Designing a minibinder for delta-aminolevulinic acid dehydratase

A loop proline, its nonpolar ring right beside a charged aspartate, marks our site on delta-aminolevulinic acid dehydratase from the Terrabacteria group.

Here is the target: MGLEFLARPLDYIECLFISAAQEPRESPLERNLIHSVESALAHVERRLSQGLSRWLVVAVNDQPGLDQLDEPNFCVAHFLEQVSARWMRNQVTMIADVGLSPYLASGHSVVLKEGLVDLEASYQAAIRLALRFADAGAHYVAPCLSLPDQTSRLGAALRSRDLVCGLMPYSTKFSSSLYGPYRSTVGSSLGFARKSYQFDFSDAEMALHQMDEDFKQGAEIAIVKPALPYLDVLQDACCRSRRPVAVYHVSGEYAMAMAAAKTGLLDPQAYFSEIHAAFARCGARYVIGYAADHFLHHVSD

Our starting minibinder is: RRRDDDDDFFDDDDLDLSEDDLAALDALDKVFARLAKRNGDGSDDDAEFHKRRKLHFLRWIKNIRKEAKQQ

The predicted pose of the binder on its target:
Amino acid sequence: MGLEFLARPLDYIECLFISAAQEPRESPLERNLIHSVESALAHVERRLSQGLSRWLVVAVNDQPGLDQLDEPNFCVAHFLEQVSARWMRNQVTMIADVGLSPYLASGHSVVLKEGLVDLEASYQAAIRLALRFADAGAHYVAPCLSLPDQTSRLGAALRSRDLVCGLMPYSTKFSSSLYGPYRSTVGSSLGFARKSYQFDFSDAEMALHQMDEDFKQGAEIAIVKPALPYLDVLQDACCRSRRPVAVYHVSGEYAMAMAAAKTGLLDPQAYFSEIHAAFARCGARYVIGYAADHFLHHVSD
Amino acid sequence: RRRDDDDDFFDDDDLDLSEDDLAALDALDKVFARLAKRNGDGSDDDAEFHKRRKLHFLRWIKNIRKEAKQQ
């Protein structure tokens, strides 16, 4: 009996890293490639046959720069266009990450001009990403500014272009030490950030207030991030929301589990079954992460 | 006059705020003003969250400058 441990339905959103390279390559996240566009399309086809149909799509850029968004064949936009050409809109779900860090030389989540924060430029950059990927066929865009009106600003921009695309913000993105392997994957120059303008990990209510605002602003799904040290936040988010909540089992959490498995300290299949049950028990509708293989294995039983 | 009036979270003298710090905080206040207009109220609960977010934002600005000096 493969699903008895799941008290509620839980669906998986697989993280998918895409670069402009012609060939896929290894990432610091075991079993998770940095895909070419073609290898990503082949991967989507394979996952569909396995029963997984949802992805969070993230750019891996060789060089920083927002001007690459103007290129007709920019890798993420090209991938989304190819997905739209190959599959009916209801067969796949593509969530485009519109966080700024992969595009900024600083690696920060906001634009800096001459070392100074420029919030309006930050909103405009996120809008530019959102419009580009929604036009390419994304089902959702995921703003990652941790700014009060992020969701309404992107929503207004999408409506002004008559683009049919949902909003799935990173509503409770805490400042965390758990993002290192992701930052290595996308080439970010940031070190470990424990104290940033993102939410203080000691203050759950400030993050939950932003989630409430995101839903008022038209978010369809809210992301809680990270996962395991924040299960209390996840449970509260799920209890107070009438809309679905996704929990992000982040790169540092995945990497720690895989490192422990590699040295024989835990069975990864049993472990991922256990933590996915914990997320479902909290009320999460989706888990975002790097363990799609393990998720598909335990639901197939 | 009560000491409560001196609880201004962003007193320049206490926090050593530069003109650039104040400009960034003003930009954030404009964001809060847009949000309050959209929501149709300015409840005391929202004001508390806005104050805490401004402090958190200021700490981050100072950290960026510290990290830039170390580069």

Every structure and binding outcome here is computed, with no affinity measurement behind it. The binder has 71 residues and meets the target with two helices; all residues numbered above 100 are the target's. Each variant is made from and compared with the best design so far, the reference.

Problem: How does binding shift, if at all, with His56 to Phe and Ile64 to His?

Solution: It is predicted to shift downward. On the binder's second helix, His56 hydrogen-bonds to the backbone of target Ser196 and Gln198, while Ile64 rests against His108 and Leu112. Phenylalanine cannot make those bonds, and histidine is more polar than isoleucine. Either could matter, but the variant cannot be placed reliably on the target.

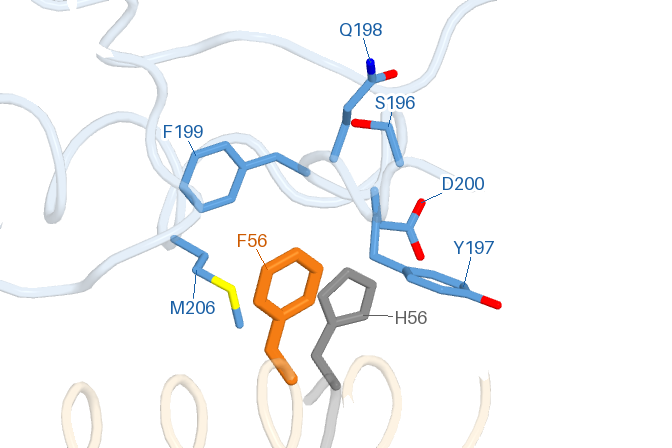
His56 to Phe, with the old side chain gray, the new one orange, and target residues including Ser196, Gln198 and Met206 blue. Only one of the repeated predictions is pictured each time, with dashes for its possible hydrogen bonds; the text counts only contacts that most of the models share.

Problem: Do Val31 to Trp and His56 to Asn compromise binding relative to the reference?

Solution: Yes, predicted binding suffers greatly. Val31, on the first helix, fits against Tyr123, Pro148 and Asp149, where tryptophan may be too bulky. With two substitutions and no dependable pose, however, this variant cannot settle the cause.

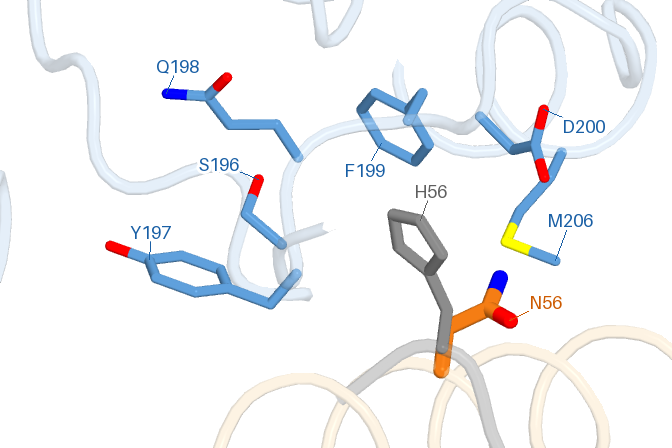
His56 to Asn beside target Ser196 through Asp200 and Met206.

Problem: Might His56 to Asn alone be expected to weaken binding?

Solution: No; predicted binding is similar, and we keep the reference. Asn56 gives up the backbone bonds but touches Tyr197 and Met206. New hydrogen bonds from binder Arg53 to Tyr197 and from Trp60 to the Ser196 backbone may compensate. This points to Trp31 as the likely trouble in the previous variant.

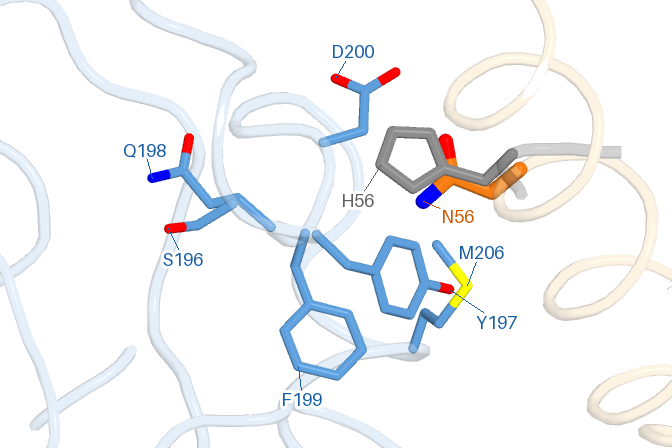
His56 to Asn, with target residues including Tyr197 and Met206.

Problem: Which way, if any, does Arg53 to Leu move binding?

Solution: Downward, in the prediction. From the second helix, Arg53 lies against Pro148, Phe199 and Met206 and hydrogen-bonds to Gln210 and the Ser146 backbone. Leucine probably lacks the reach and polar tip for this double role, though its own contacts remain uncertain.

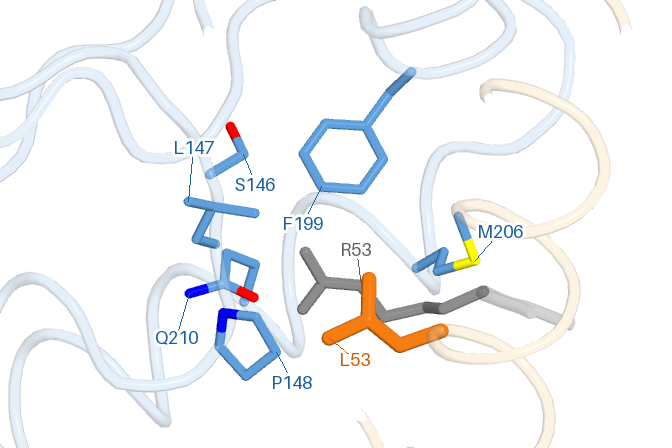
Arg53 to Leu among target Ser146, Pro148, Phe199, Met206 and Gln210.

Problem: Does Phe49 to Lys compromise binding?

Solution: Yes, the computed loss is large. Phe49, also on the second helix, sits against Glu205, Met206 and His209. Lysine might seem a partner for the glutamate, yet no trustworthy pose emerges. This patch seems to prefer a broad nonpolar ring to a flexible charged chain.

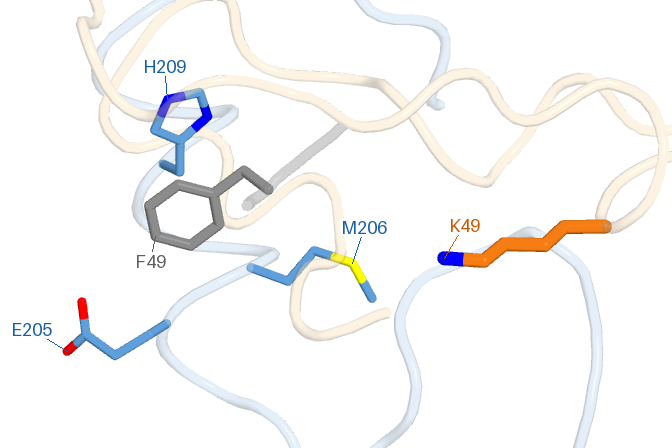
Phe49 to Lys, laid onto the earlier design's pose, with target Glu205, Met206 and His209.

Problem: Might the Asp45 to Glu variant bind more poorly?

Solution: No; binding is expected to be similar. Neither side chain keeps a steady hold on the target from this second-helix position, and the charge is unchanged. The starting design remains our reference.

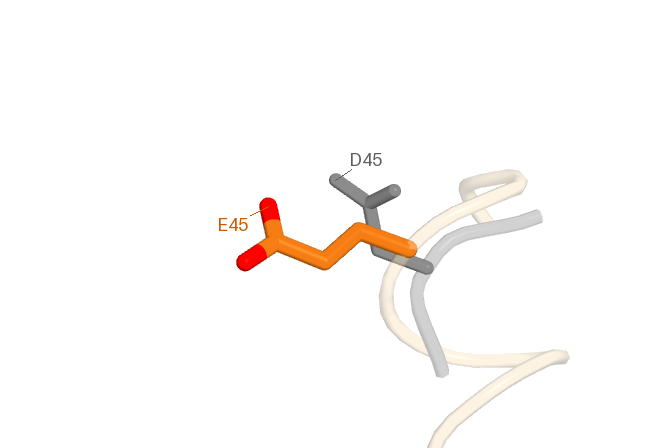
Asp45 to Glu, with no target residue close enough to draw.

Problem: Can you tell how binding shifts with Leu35 to Ile?

Solution: Predicted binding shifts upward. Leu35, on the first helix, touches Pro148; isoleucine touches Asp149 as well, and binder Arg38 gains a salt bridge to that aspartate. Branching nearer the backbone plausibly improves the fit while keeping the position nonpolar. This variant becomes the reference.

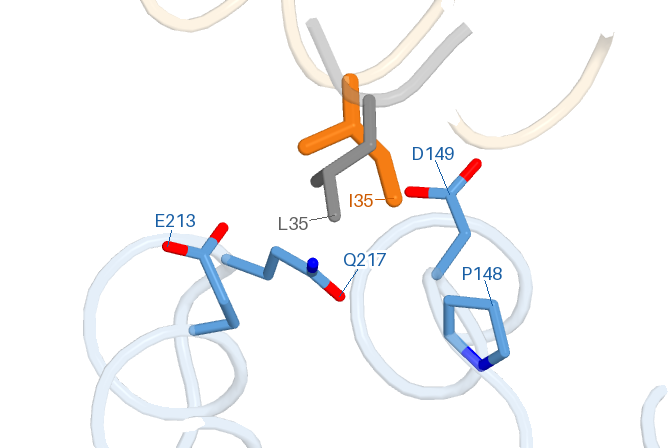
Leu35 to Ile near target Pro148, Asp149, Glu213 and Gln217.

Problem: Do Asn39 to Tyr and Arg65 to Asn compromise binding?

Solution: No, they bring a large predicted improvement. On the first helix, Asn39 hydrogen-bonds to Glu213, whereas tyrosine bonds to Ser152 and lies against Ser152, Lys216 and Gln217. On the second, Arg65 only grazes Leu116, whereas asparagine settles against it and bonds to the Val117 backbone.

The binder also shifts, gaining hydrogen bonds from His50 to Glu213 and from His56 to Tyr197, while losing the Arg38 salt bridge and the bond from Arg53 to Ser146. Both new residues combine packing with hydrogen bonding, which may explain the gain, but we cannot credit either alone. Both join Ile35 in the reference.

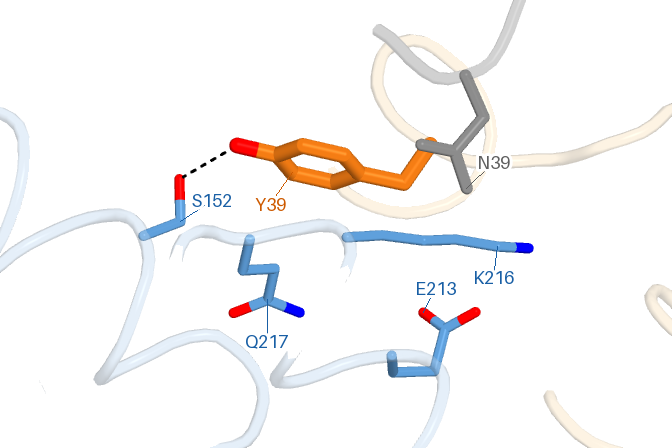
Asn39 to Tyr with target Ser152, Glu213, Lys216 and Gln217.

Problem: Should we expect poorer binding from Asp6 to Phe with Asp46 to Thr?

Solution: Yes, poorer binding is expected. Loop position 6 has no lasting target contact either way. Asp46, on the second helix, bonds to His209 but sits near the like charge of Glu213. Threonine removes both repulsion and bond. Although binder Asp45 picks up His209, His50 and His56 lose their hydrogen bonds, so the losses may outweigh the relief.

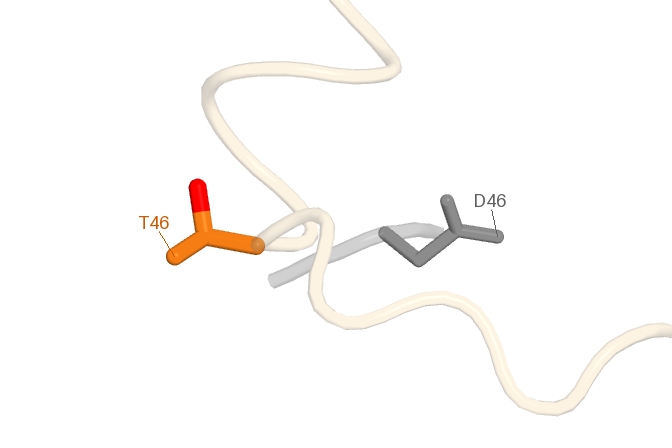
Asp46 to Thr, with the old binder laid onto the new pose and no target residue near enough to draw.

Problem: How does binding shift, if at all, with Asp6 to Lys and Gln71 to Asn?

Solution: No real shift is predicted. Both are loop positions without steady target contacts before or after, which probably explains the indifference. Neither substitution is kept.

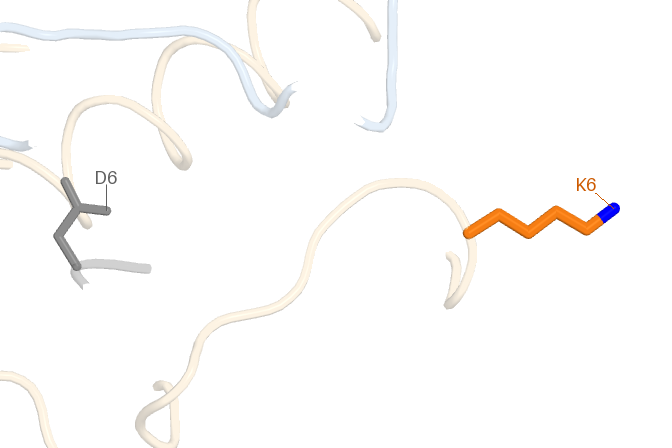
Asp6 to Lys, with the old binder laid onto the new pose and no target residue within drawing range.

Problem: Do His50 to Arg and Trp60 to Arg compromise binding?

Solution: Yes, modelled binding weakens. Both sit on the second helix. Arg50 fails to keep histidine's contact with Glu213, despite its opposite charge. Trp60 spreads over Val110, Ser146, Ser196 and Tyr197, while Arg60 offers just a hydrogen bond to Ser146. Either loss could be responsible.

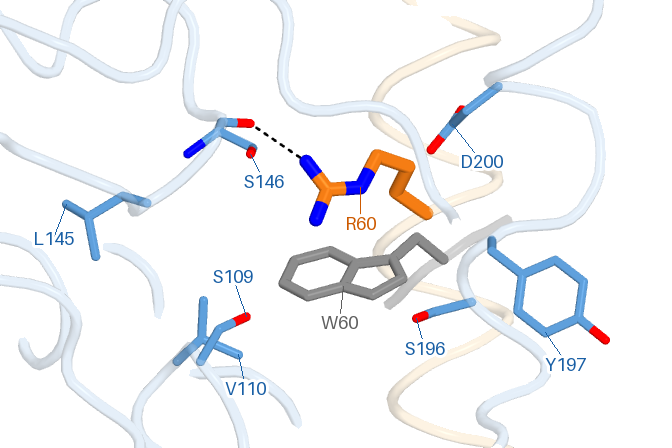
Trp60 to Arg among target residues including Val110, Ser146, Ser196 and Tyr197.

Problem: Might His56 to Asn with Trp60 to Arg bind more poorly?

Solution: Yes, that is the prediction. The pose shifts, and Asn56 touches Met206 in place of histidine's contacts with Tyr197. Arg60 bonds to the Tyr197 backbone and runs along Tyr197, Gln198 and Phe199. Two setbacks sharing Arg60 suggest that tryptophan's broad ring matters, though neither isolates it, and Asn56 was tolerated only in an earlier reference.

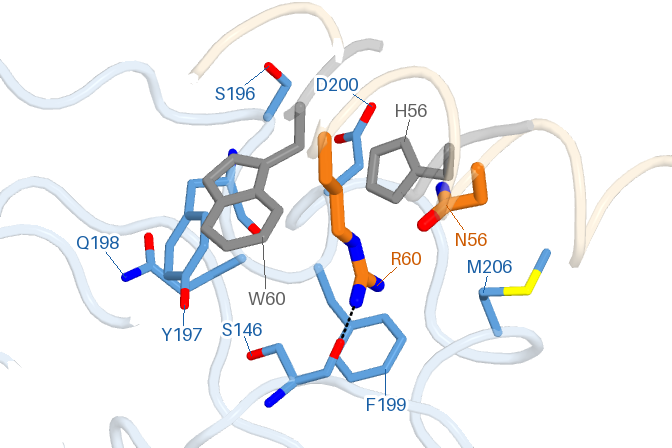
Trp60 to Arg and His56 to Asn beside target Ser146, Ser196 through Asp200, and Met206.

Problem: Where does binding go with Ala27 to Glu and Phe57 to His?

Solution: It is computed to go down. Position 27, on the first helix, only brushes Leu119 in either form. Phe57, on the second, meets Ser146, Pro148 and Tyr197, while histidine retains only Pro148. The smaller, more polar ring may fill this space less well, although the added glutamate could contribute.

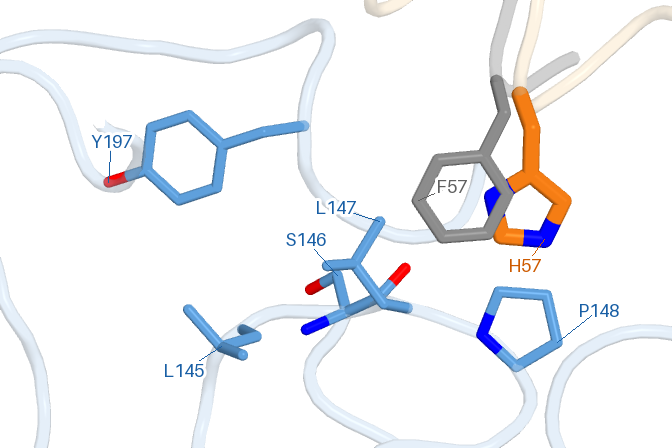
Phe57 to His with target Leu145 through Pro148 and Tyr197.

Problem: Does Leu28 to Tyr compromise binding relative to the reference?

Solution: Yes, predicted binding falls sharply. Leu28, on the first helix, rests on Leu119, but tyrosine meets Pro148 instead. Binder Phe57 takes up Leu119, while Tyr39 and His50 lose their hydrogen bonds. The larger side chain seems to unsettle the interface well beyond its own position.

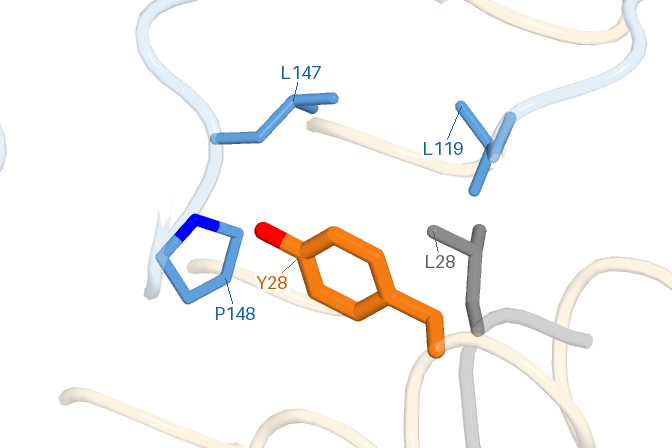
Leu28 to Tyr near target Leu119, Leu147 and Pro148.

The best design overall carries Leu35 to Ile, Asn39 to Tyr and Arg65 to Asn. Its interface is modelled with confidence, and it is predicted to bind far better than the start.

Its sequence is: RRRDDDDDFFDDDDLDLSEDDLAALDALDKVFARIAKRYGDGSDDDAEFHKRRKLHFLRWIKNINKEAKQQ

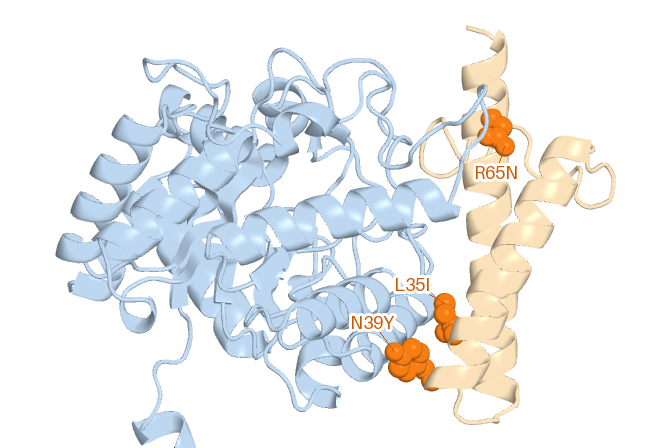
The final complex, with the target pale blue, the binder pale orange, and side chains that differ from the start as orange spheres.

What, then, does this target want? The predictions favor moderately sized nonpolar side chains on the binder's first helix: Leu28 against target Leu119, and Val31 and Ile35 around Pro148. On the second helix, they favor Phe49 against Met206 and His209, and the long, hydrogen-bonding Arg53 reaching Gln210. Paired substitutions also suggest keeping the aromatic Phe57 and Trp60 against Ser146 and Tyr197, and the polar Asp46 and His50 facing His209 and Glu213. Tyr39 and Asn65 are favored together, each offering packing and a hydrogen bond.

The predictions discourage bulky rings at position 28 and probably 31, and charged replacements for the rings at 49 and probably 60. They show no gain from the substitutions tried at positions that make no steady contact with the target.